An aspartate in an Asp-Thr-Gly motif, the signature of its enzyme family, marks this site on a clan AA aspartic protease from Flavobacteriales. Around it lie small loop residues, strands bearing hydrophobic side chains, and a short helix that carries histidines. The binder is a helical minibinder of 89 residues. Nothing here comes from experiment: the structures and the effects on binding are all computational predictions.

Target sequence: MSPYNSKYLAKNYSSTSFVITPTKHLQLFAEINGVEGEFILDTGASSSCIDFKYADFFNLQVEESEIRAAGAGASNMLTKASEANELKIGNWEEKSMPLVLFDLNHINQALLDHDASIVHGIIGADVLIKSKAILDYHKKMLFLKNKKSIIL

Starting binder sequence: SDEIFREFLRLAQEYENAAEQGEVSEELLREAARRFEDILERFREEARASGGDGEDDDDRFFIMVTQYLRLMLRFFSLLLRRRRRRRAQ

Structure prediction before any mutation:
Amino acid sequence: MSPYNSKYLAKNYSSTSFVITPTKHLQLFAEINGVEGEFILDTGASSSCIDFKYADFFNLQVEESEIRAAGAGASNMLTKASEANELKIGNWEEKSMPLVLFDLNHINQALLDHDASIVHGIIGADVLIKSKAILDYHKKMLFLKNKKSIIL
Amino acid sequence: SDEIFREFLRLAQEYENAAEQGEVSEELLREAARRFEDILERFREEARASGGDGEDDDDRFFIMVTQYLRLMLRFFSLLLRRRRRRRAQ
């Protein structure tokens, strides 16, 4: 067991691995509402989001948005919010995670152009802050602090 | 390709400044989406037409789409916070 794993387990952290792609971005697996997907881990993204095409795949409850984001192809795709989602990363869980729905076509096309697999969404700073995350590039590990279970 | 990439960077700075000043609206978000989508399409078309080293253009395109996504998410997040604050009042 590495010193980092032992240290963070004693502080109620769970861990999961990520890969660094040829484009130098981070990808990992996570579950939304019990369904596994693949995600970019992006510390520069303020919100976590799901490609709107996967709303049914992840069983999202989608709110009607007053905000419409239009692509050059005349699509009037709505930028939507989804509430009360269960997000699981490794053994770390959040039962009430808000998610944004957005069109990830450009990202996924760019990934395909680099011979990388497409992603279902982005895990952003909102999750990382909430989980007090520690990102270890050397070990390729993400550490997330579990919520305390108080059983008294 | 360099010219379009620099155009993108200038546009991204414009909208980043607007977000920092709290100047966000649904209209501004739609305008940003249209302008960024236009630049991204023009970049891809020019890169294909040049027939040059695609690796540099592919890297730049990835940078551009990533920054576009981050900015759009930031704008939408700010708008959602305004709506939730008003409903809580």
């Amino acid at each position: 067991m590495s010193p980092y794993n032992s240290k963070y387990l004693a502080k109620n952290y769970s861990s999961t691995s990520f890969v660094i792609t040829p484009t130098k971005h981070l990808q990992l697996f996570a579950e939304i509402n019990g369904v596994e997907g693949e995600f970019i881990l992006d510390t520069g993204a303020s919100s976590s989001c799901i490609d709107f095409k996967y709303a049914d795949f992840f069983n999202l409850q989608v709110e009607e948005s007053e905000i419409r984001a239009a692509g050059a192809g005349a699509s009037n795709m709505l930028t939507k919010a989804s509430e009360a989602n269960e997000l699981k990363i490794g053994n770390w869980e959040e039962k009430s995670m808000p998610l944004v729905l957005f069109d990830l076509n450009h990202i996924n096309q760019a990934l395909l152009d680099h011979d990388a697999s497409i992603v279902h969404g982005i895990i952003g700073a909102d999750v990382l802050i909430k989980s007090k995350a520690i990102l270890d590039y050397h070990k390729k590990m993400l550490f997330l602090k579990n919520k305390k279970s108080i059983i008294l | 390709s360099d010219e379009i990439f620099r155009e993108f960077l200038r546009l991204a700075q414009e909208y980043e400044n607007a977000a920092e000043q709290g100047e966000v609206s649904e209209e501004l978000l739609r305008e940003a989406a249209r302008r960024f989508e236009d630049i991204l399409e023009r970049f891809r078309e020019e890169a294909r037409a040049s027939g040059g080293d695609g690796e540099d253009d592919d890297d730049r395109f990835f940078i551009m789409v990533t920054q576009y996504l981050r900015l759009m998410l930031r704008f939408f997040s700010l708008l959602l916070r305004r709506r939730r604050r008003r409903r809580a009042q």

In the starting model, the binder's third helix supplies most of the interface. Its Phe61, Phe62 and Val65 meet the target helix running from His106 to His114, while its Leu69, Leu73 and Phe76 cover hydrophobic target residues such as Phe102, Val100 and Ile67. Binder Arg70 forms a salt bridge with the motif aspartate, target Asp42. The binder's second helix lies alongside, reaching target Ile67 and His106.

Trial 1 is Leu29Gln/Phe61Gly/Val65Ile, and computed binding goes down sharply. Beforehand, binder Leu29 rests on target Ile67, Phe61 on target Ala110, and Val65 on target His106 and Ile107. The mutant cannot be placed reliably on the target, so its contacts are unknown. Glutamine makes a hydrophobic contact polar, glycine removes a ring and tends to loosen a helix, and isoleucine adds bulk against the target helix. Any of these could contribute, and the trial does not separate them.

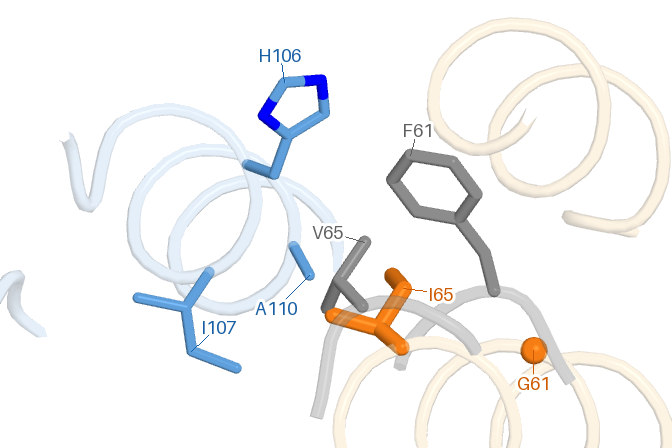
Val65Ile and Phe61Gly near target His106, Ile107 and Ala110, with old side chains in gray, new ones in orange and target residues in blue. Throughout, dashed lines are the polar contacts of just the one model drawn; the text goes by what most predictions agree on, which may be fewer bonds.

In trial 2, Leu73Glu, computed binding goes down by a large margin. The binder's leucine, in the third helix, sits against target Cys49 and Val100. Glutamate instead lies by target Ser46 and Ser47, hydrogen bonding to the latter's side chain and backbone. Elsewhere, binder Leu69 loses target Ile122, while binder Asp58 gains a hydrogen bond to target His114 and binder Arg83 a salt bridge to target Glu66. The likely lesson is that new polar bonds do not repay the cost of uncovering a hydrophobic patch and bringing a charge into the interface.

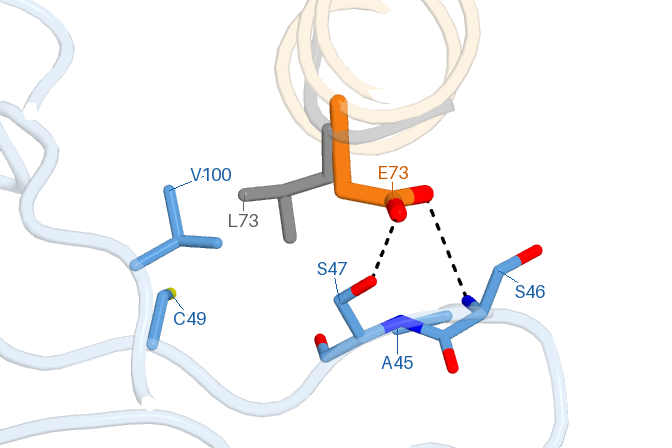
Leu73Glu among target Ser46, Ser47, Cys49 and Val100.

Arg10Ala, in trial 3, leaves computed binding about the same. The position is in the binder's first helix, where neither arginine nor alanine keeps any contact with the target. The starting design remains the running best.

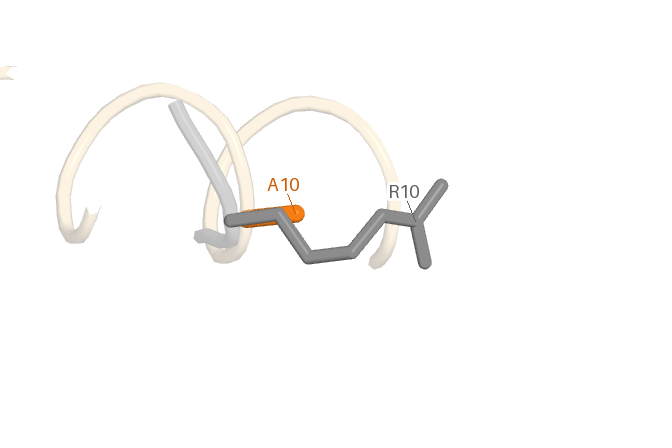
Arg10Ala, with no target residue near enough to be drawn.

Trial 4 tests Glu55Gln, and computed binding holds level. The glutamate, near the beginning of the binder's third helix, has no lasting partner on the target, and the glutamine only grazes target His114. Removing a charge this far out on the rim seems to matter little, and the mutation is not kept.

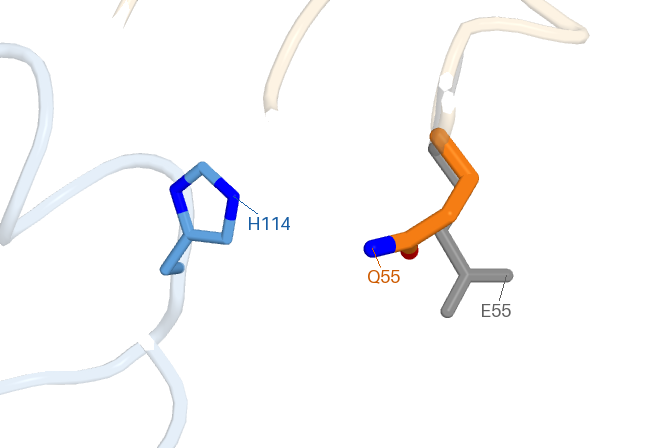
Glu55Gln beside target His114.

With Leu29Ala in trial 5, computed binding is essentially unchanged. Shortening this second-helix residue gives up target Ile67 and leaves only a faint touch on target Leu78. Binder Phe76 picks up target Leu78 and Phe102 while losing Lys80, and binder Leu69 loses target Leu104. The leucine's contact looks dispensable, perhaps because the neighbouring ring can adjust, but Leu29 stays.

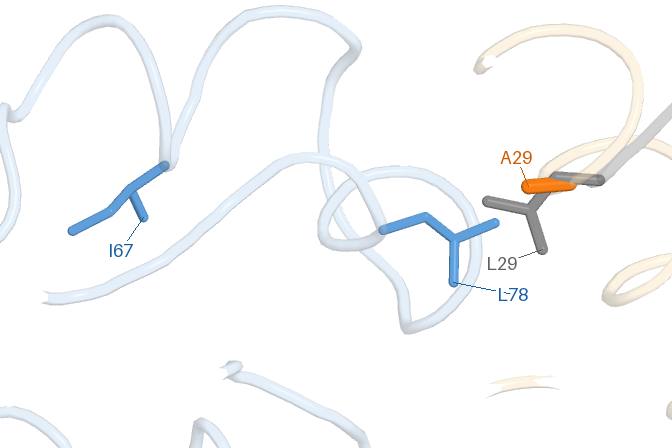
Leu29Ala near target Ile67 and Leu78.

Trial 6 makes Phe62Leu, and computed binding goes up. The binder's phenylalanine lies between Thr23 and His25 on one side and Ala110 and Leu111 of the target helix on the other. Leucine keeps target Thr23, His25 and Ala110, and trades Leu111 for His114. Since it remains hydrophobic, the gain probably reflects shape, with a smaller branched side chain fitting this niche more easily than a flat ring. This design becomes the running best.

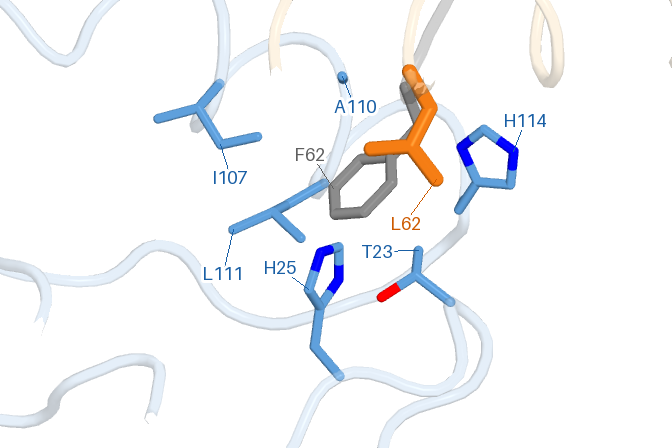
Phe62Leu among target Thr23, His25, Ala110, Leu111 and His114.

For Leu69Ile/Phe76Val/Arg83Trp, trial 7, computed binding shows no real change. All are in the binder's third helix. Isoleucine at 69 meets target Ile107 in place of Phe102, Leu104 and Ile122. Valine at 76 retains target Val100 but gives up Ile67, Thr79 and Lys80. Tryptophan at 83 leans on target Glu66, where arginine only brushed Ser65 and Ile67. The contacts do not explain why so much lost packing costs so little, though the tryptophan may compensate. The running best is unchanged.

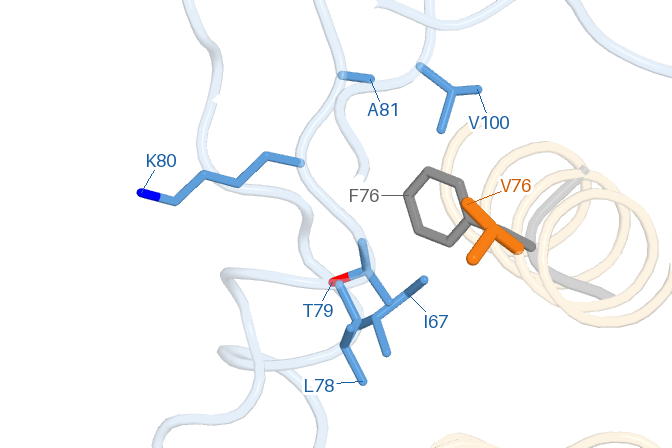
Phe76Val with target Ile67, Thr79, Lys80 and Val100.

Computed binding goes down in trial 8, Leu40Gly. From the binder's second helix, Leu40 presses against target His106, and glycine has no side chain to do so. Binder Glu37 also loses its packing and its hydrogen bond with that histidine. The leucine may therefore both cover His106 and steady the arrangement around it, although glycine could also weaken the helix itself. Leu40 is retained.

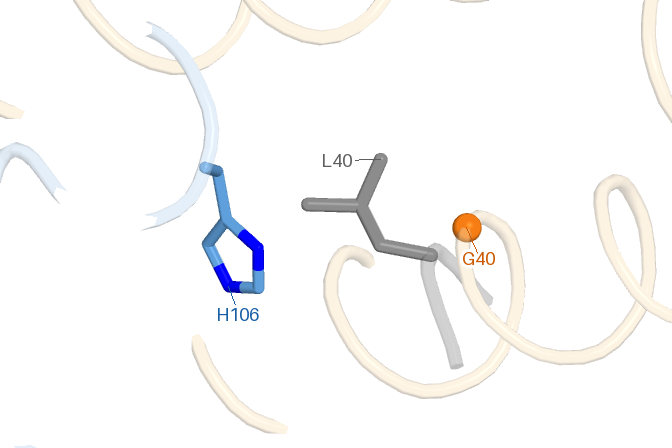
Leu40Gly next to target His106.

Trial 9, Leu29Val, makes no appreciable difference to computed binding. In the running best the binder's leucine contacts target Leu78, whereas valine has no consistent partner. Binder Phe76 gains target Phe102 and loses Lys80, and binder Leu69 loses target Leu104, much as with alanine at 29. Both smaller side chains are tolerated, but neither is adopted.

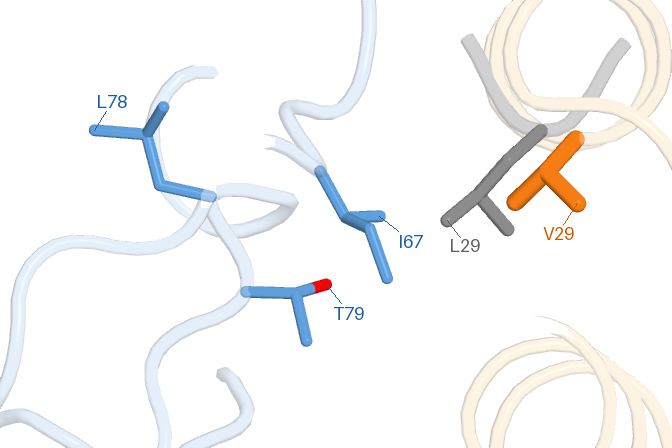
Leu29Val near target Ile67, Leu78 and Thr79.

Trial 10 combines Asp58Leu/Asp59Glu/Val65Ala, and computed binding stays about where it was. Leucine at binder position 58 replaces an aspartate that sits close to the like charge of target Asp113, and it lies against Asp113 and His114. Glutamate at 59 loses the aspartate's hydrogen bond to target His114 and scarcely reaches it. Alanine at 65 keeps target His106 and Ile107, and binder Phe61 gains His106. Gains and losses may be cancelling, and the set is not carried forward.

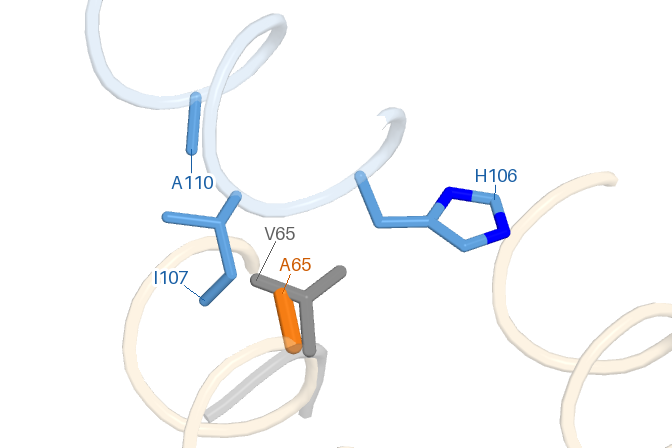
Val65Ala, one of the combined mutations, with target His106, Ile107 and Ala110.

In trial 11, Val65Ala is made alone, and computed binding goes up. Alanine again touches target His106 and Ile107, as valine does, while binder Phe61 gains His106 and binder Leu69 gains Ile107. A plausible reading is that the smaller side chain lets its neighbours settle onto the target helix; alanine also suits a helix better than valine. The comparison suggests that the mutations at 58 and 59 together offset this benefit in trial 10. Ala65 joins Leu62 in the running best.

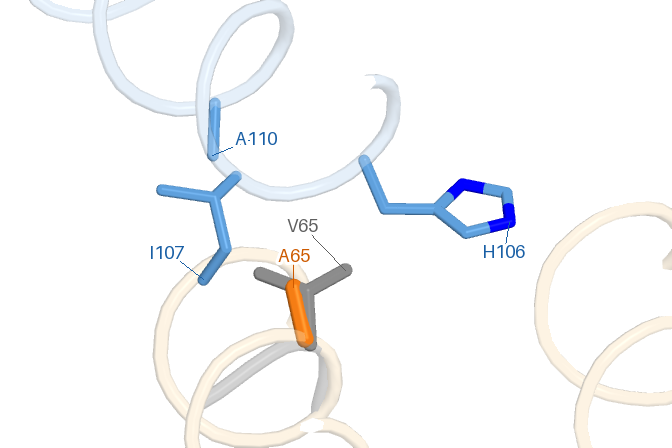
Val65Ala facing target His106, Ile107 and Ala110.

Ala33His, trial 12, has little effect on computed binding. The alanine in the binder's second helix makes no sustained contact, while the longer histidine reaches target Leu78. Meanwhile the salt bridge between binder Arg84 and target Glu83 disappears. Either these changes balance or both are minor, and Ala33 stays.

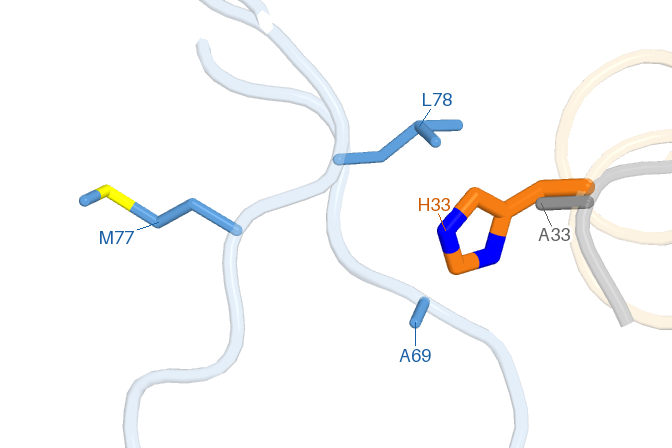
Ala33His near target Ala69, Met77 and Leu78.

Trial 13 introduces Arg30Val, and computed binding remains level. In the second helix, the binder's arginine only skims target Ile67 and Ala70, and valine makes similarly light contact with these and with Arg68 and Leu78. Binder Leu80 gains target Ala81 as binder Leu79 loses target Ile67. The positive charge appears unnecessary, but with no gain the mutation is set aside.

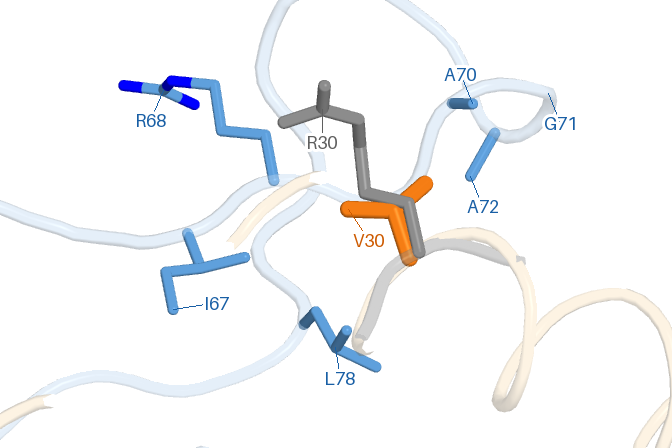
Arg30Val beside target Ile67, Arg68, Ala70 and Leu78.

With Leu62Phe/Leu69Phe/Arg83Lys in trial 14, computed binding goes down. Phenylalanine at binder position 62 returns to target Leu111 and leaves His114. Phenylalanine at 69 keeps the leucine's partners and adds target Ala45 and Cys49, and lysine at 83 adds a hydrogen bond to the backbone of target Glu66. Binder Leu29 and Leu73 gain target Ala69 and Ala45 respectively, but Leu73 loses Cys49, binder Tyr68 loses target Phe102, and binder Phe76 loses target Lys80. Undoing the favourable mutation of trial 6 probably contributes, and the ring at 69 may crowd its neighbours, though neither is isolated here. None is kept.

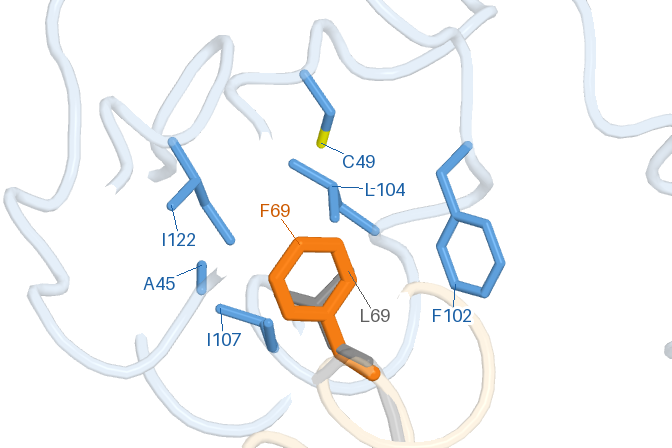
Leu69Phe among target Ala45, Cys49, Phe102, Leu104, Ile107 and Ile122.

Trial 15 brings Arg30Val/Phe61Tyr/Thr66Phe, and computed binding goes up. Binder Val30 now rests on target Ala69. Tyrosine at 61 keeps the ring's contacts with target His106 and Ala110, adds Gln109, and hydrogen bonds to His106, although binder Glu37 no longer lies as closely against that histidine. Threonine at 66 only grazed target His25, Asp42 and Ile107, whereas phenylalanine sits firmly against His25, Ile40 and Ile107, apparently filling vacant space. Because Arg30Val alone was neutral, the gain more likely comes from one or both aromatic residues. All three pass into the running best.

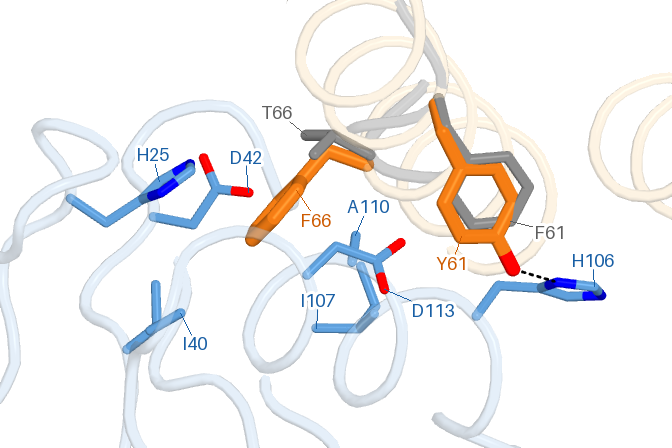
Phe61Tyr and Thr66Phe with target His25, Ile40, His106, Ile107 and Ala110.

In trial 16, Glu41Asn/Phe76Ile/Leu79Val, computed binding hardly moves. Binder Asn41 lightly touches target His106, where the glutamate had no regular contact. Isoleucine at 76 keeps target Val100 and exchanges Ile67, Thr79, Lys80 and Ala81 for Leu78 and Phe102. Valine at 79 loses target Ile67, as does binder Leu29, and binder Leu69 loses target Leu104. As in trial 7, this end of the interface seems to accept different hydrophobic arrangements. The mutations are not retained.

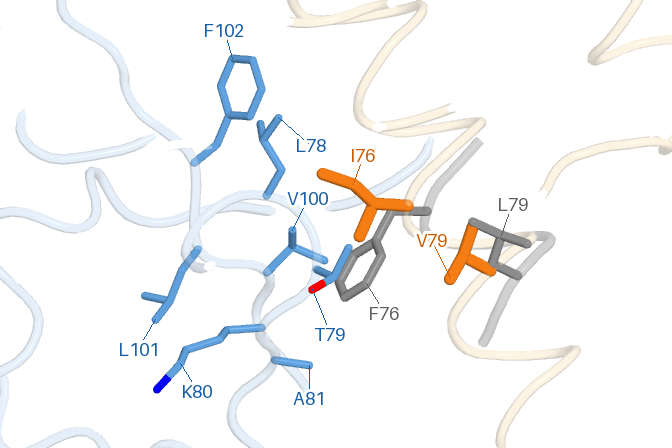
Phe76Ile and Leu79Val near target Leu78, Thr79, Lys80, Ala81, Val100 and Phe102.

The best design overall is that of trial 15, which differs from the start by Arg30Val/Phe61Tyr/Phe62Leu/Val65Ala/Thr66Phe. Its computed binding is far above the starting design's, and its interface is predicted with confidence.

Final binder sequence: SDEIFREFLRLAQEYENAAEQGEVSEELLVEAARRFEDILERFREEARASGGDGEDDDDRYLIMAFQYLRLMLRFFSLLLRRRRRRRAQ

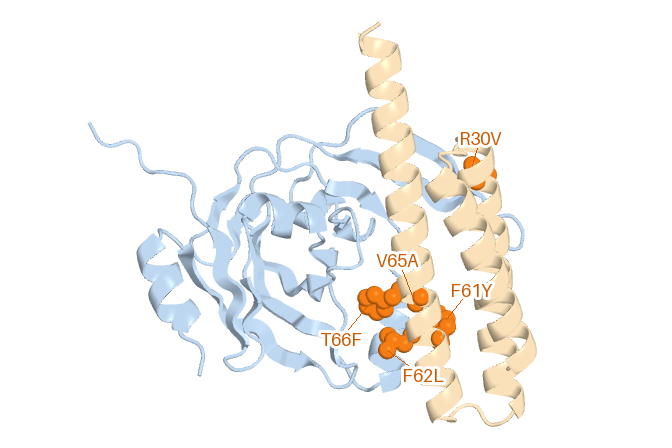
The whole final complex, with the target in pale blue, the binder in pale orange and side chains that differ from the start as orange spheres.

The predictions favor a binder that fits closely around the target's His106 to His114 helix, with leucine rather than phenylalanine at binder position 62 and alanine rather than valine at 65. Tyr61 and Phe66 are favored as part of a combination, one hydrogen bonding to target His106 and the other covering His25, Ile40 and Ile107. Binder Leu40 is worth keeping against His106, together with Glu37. In the centre, the models favor hydrophobic residues at binder positions 69 and 73, facing target Cys49, Val100 and Phe102. Binder Arg70 pairs with target Asp42 in both the starting and final models, though its contribution is untested. Binder positions 10, 29, 30, 33 and 55 tolerate the single mutations tried, and 76 accepts smaller hydrophobic residues in combinations. The predictions argue against glutamate at 73 and glycine at 40, and, less separably, against the combinations containing Gly61 and Ile65 or Phe62 and Phe69.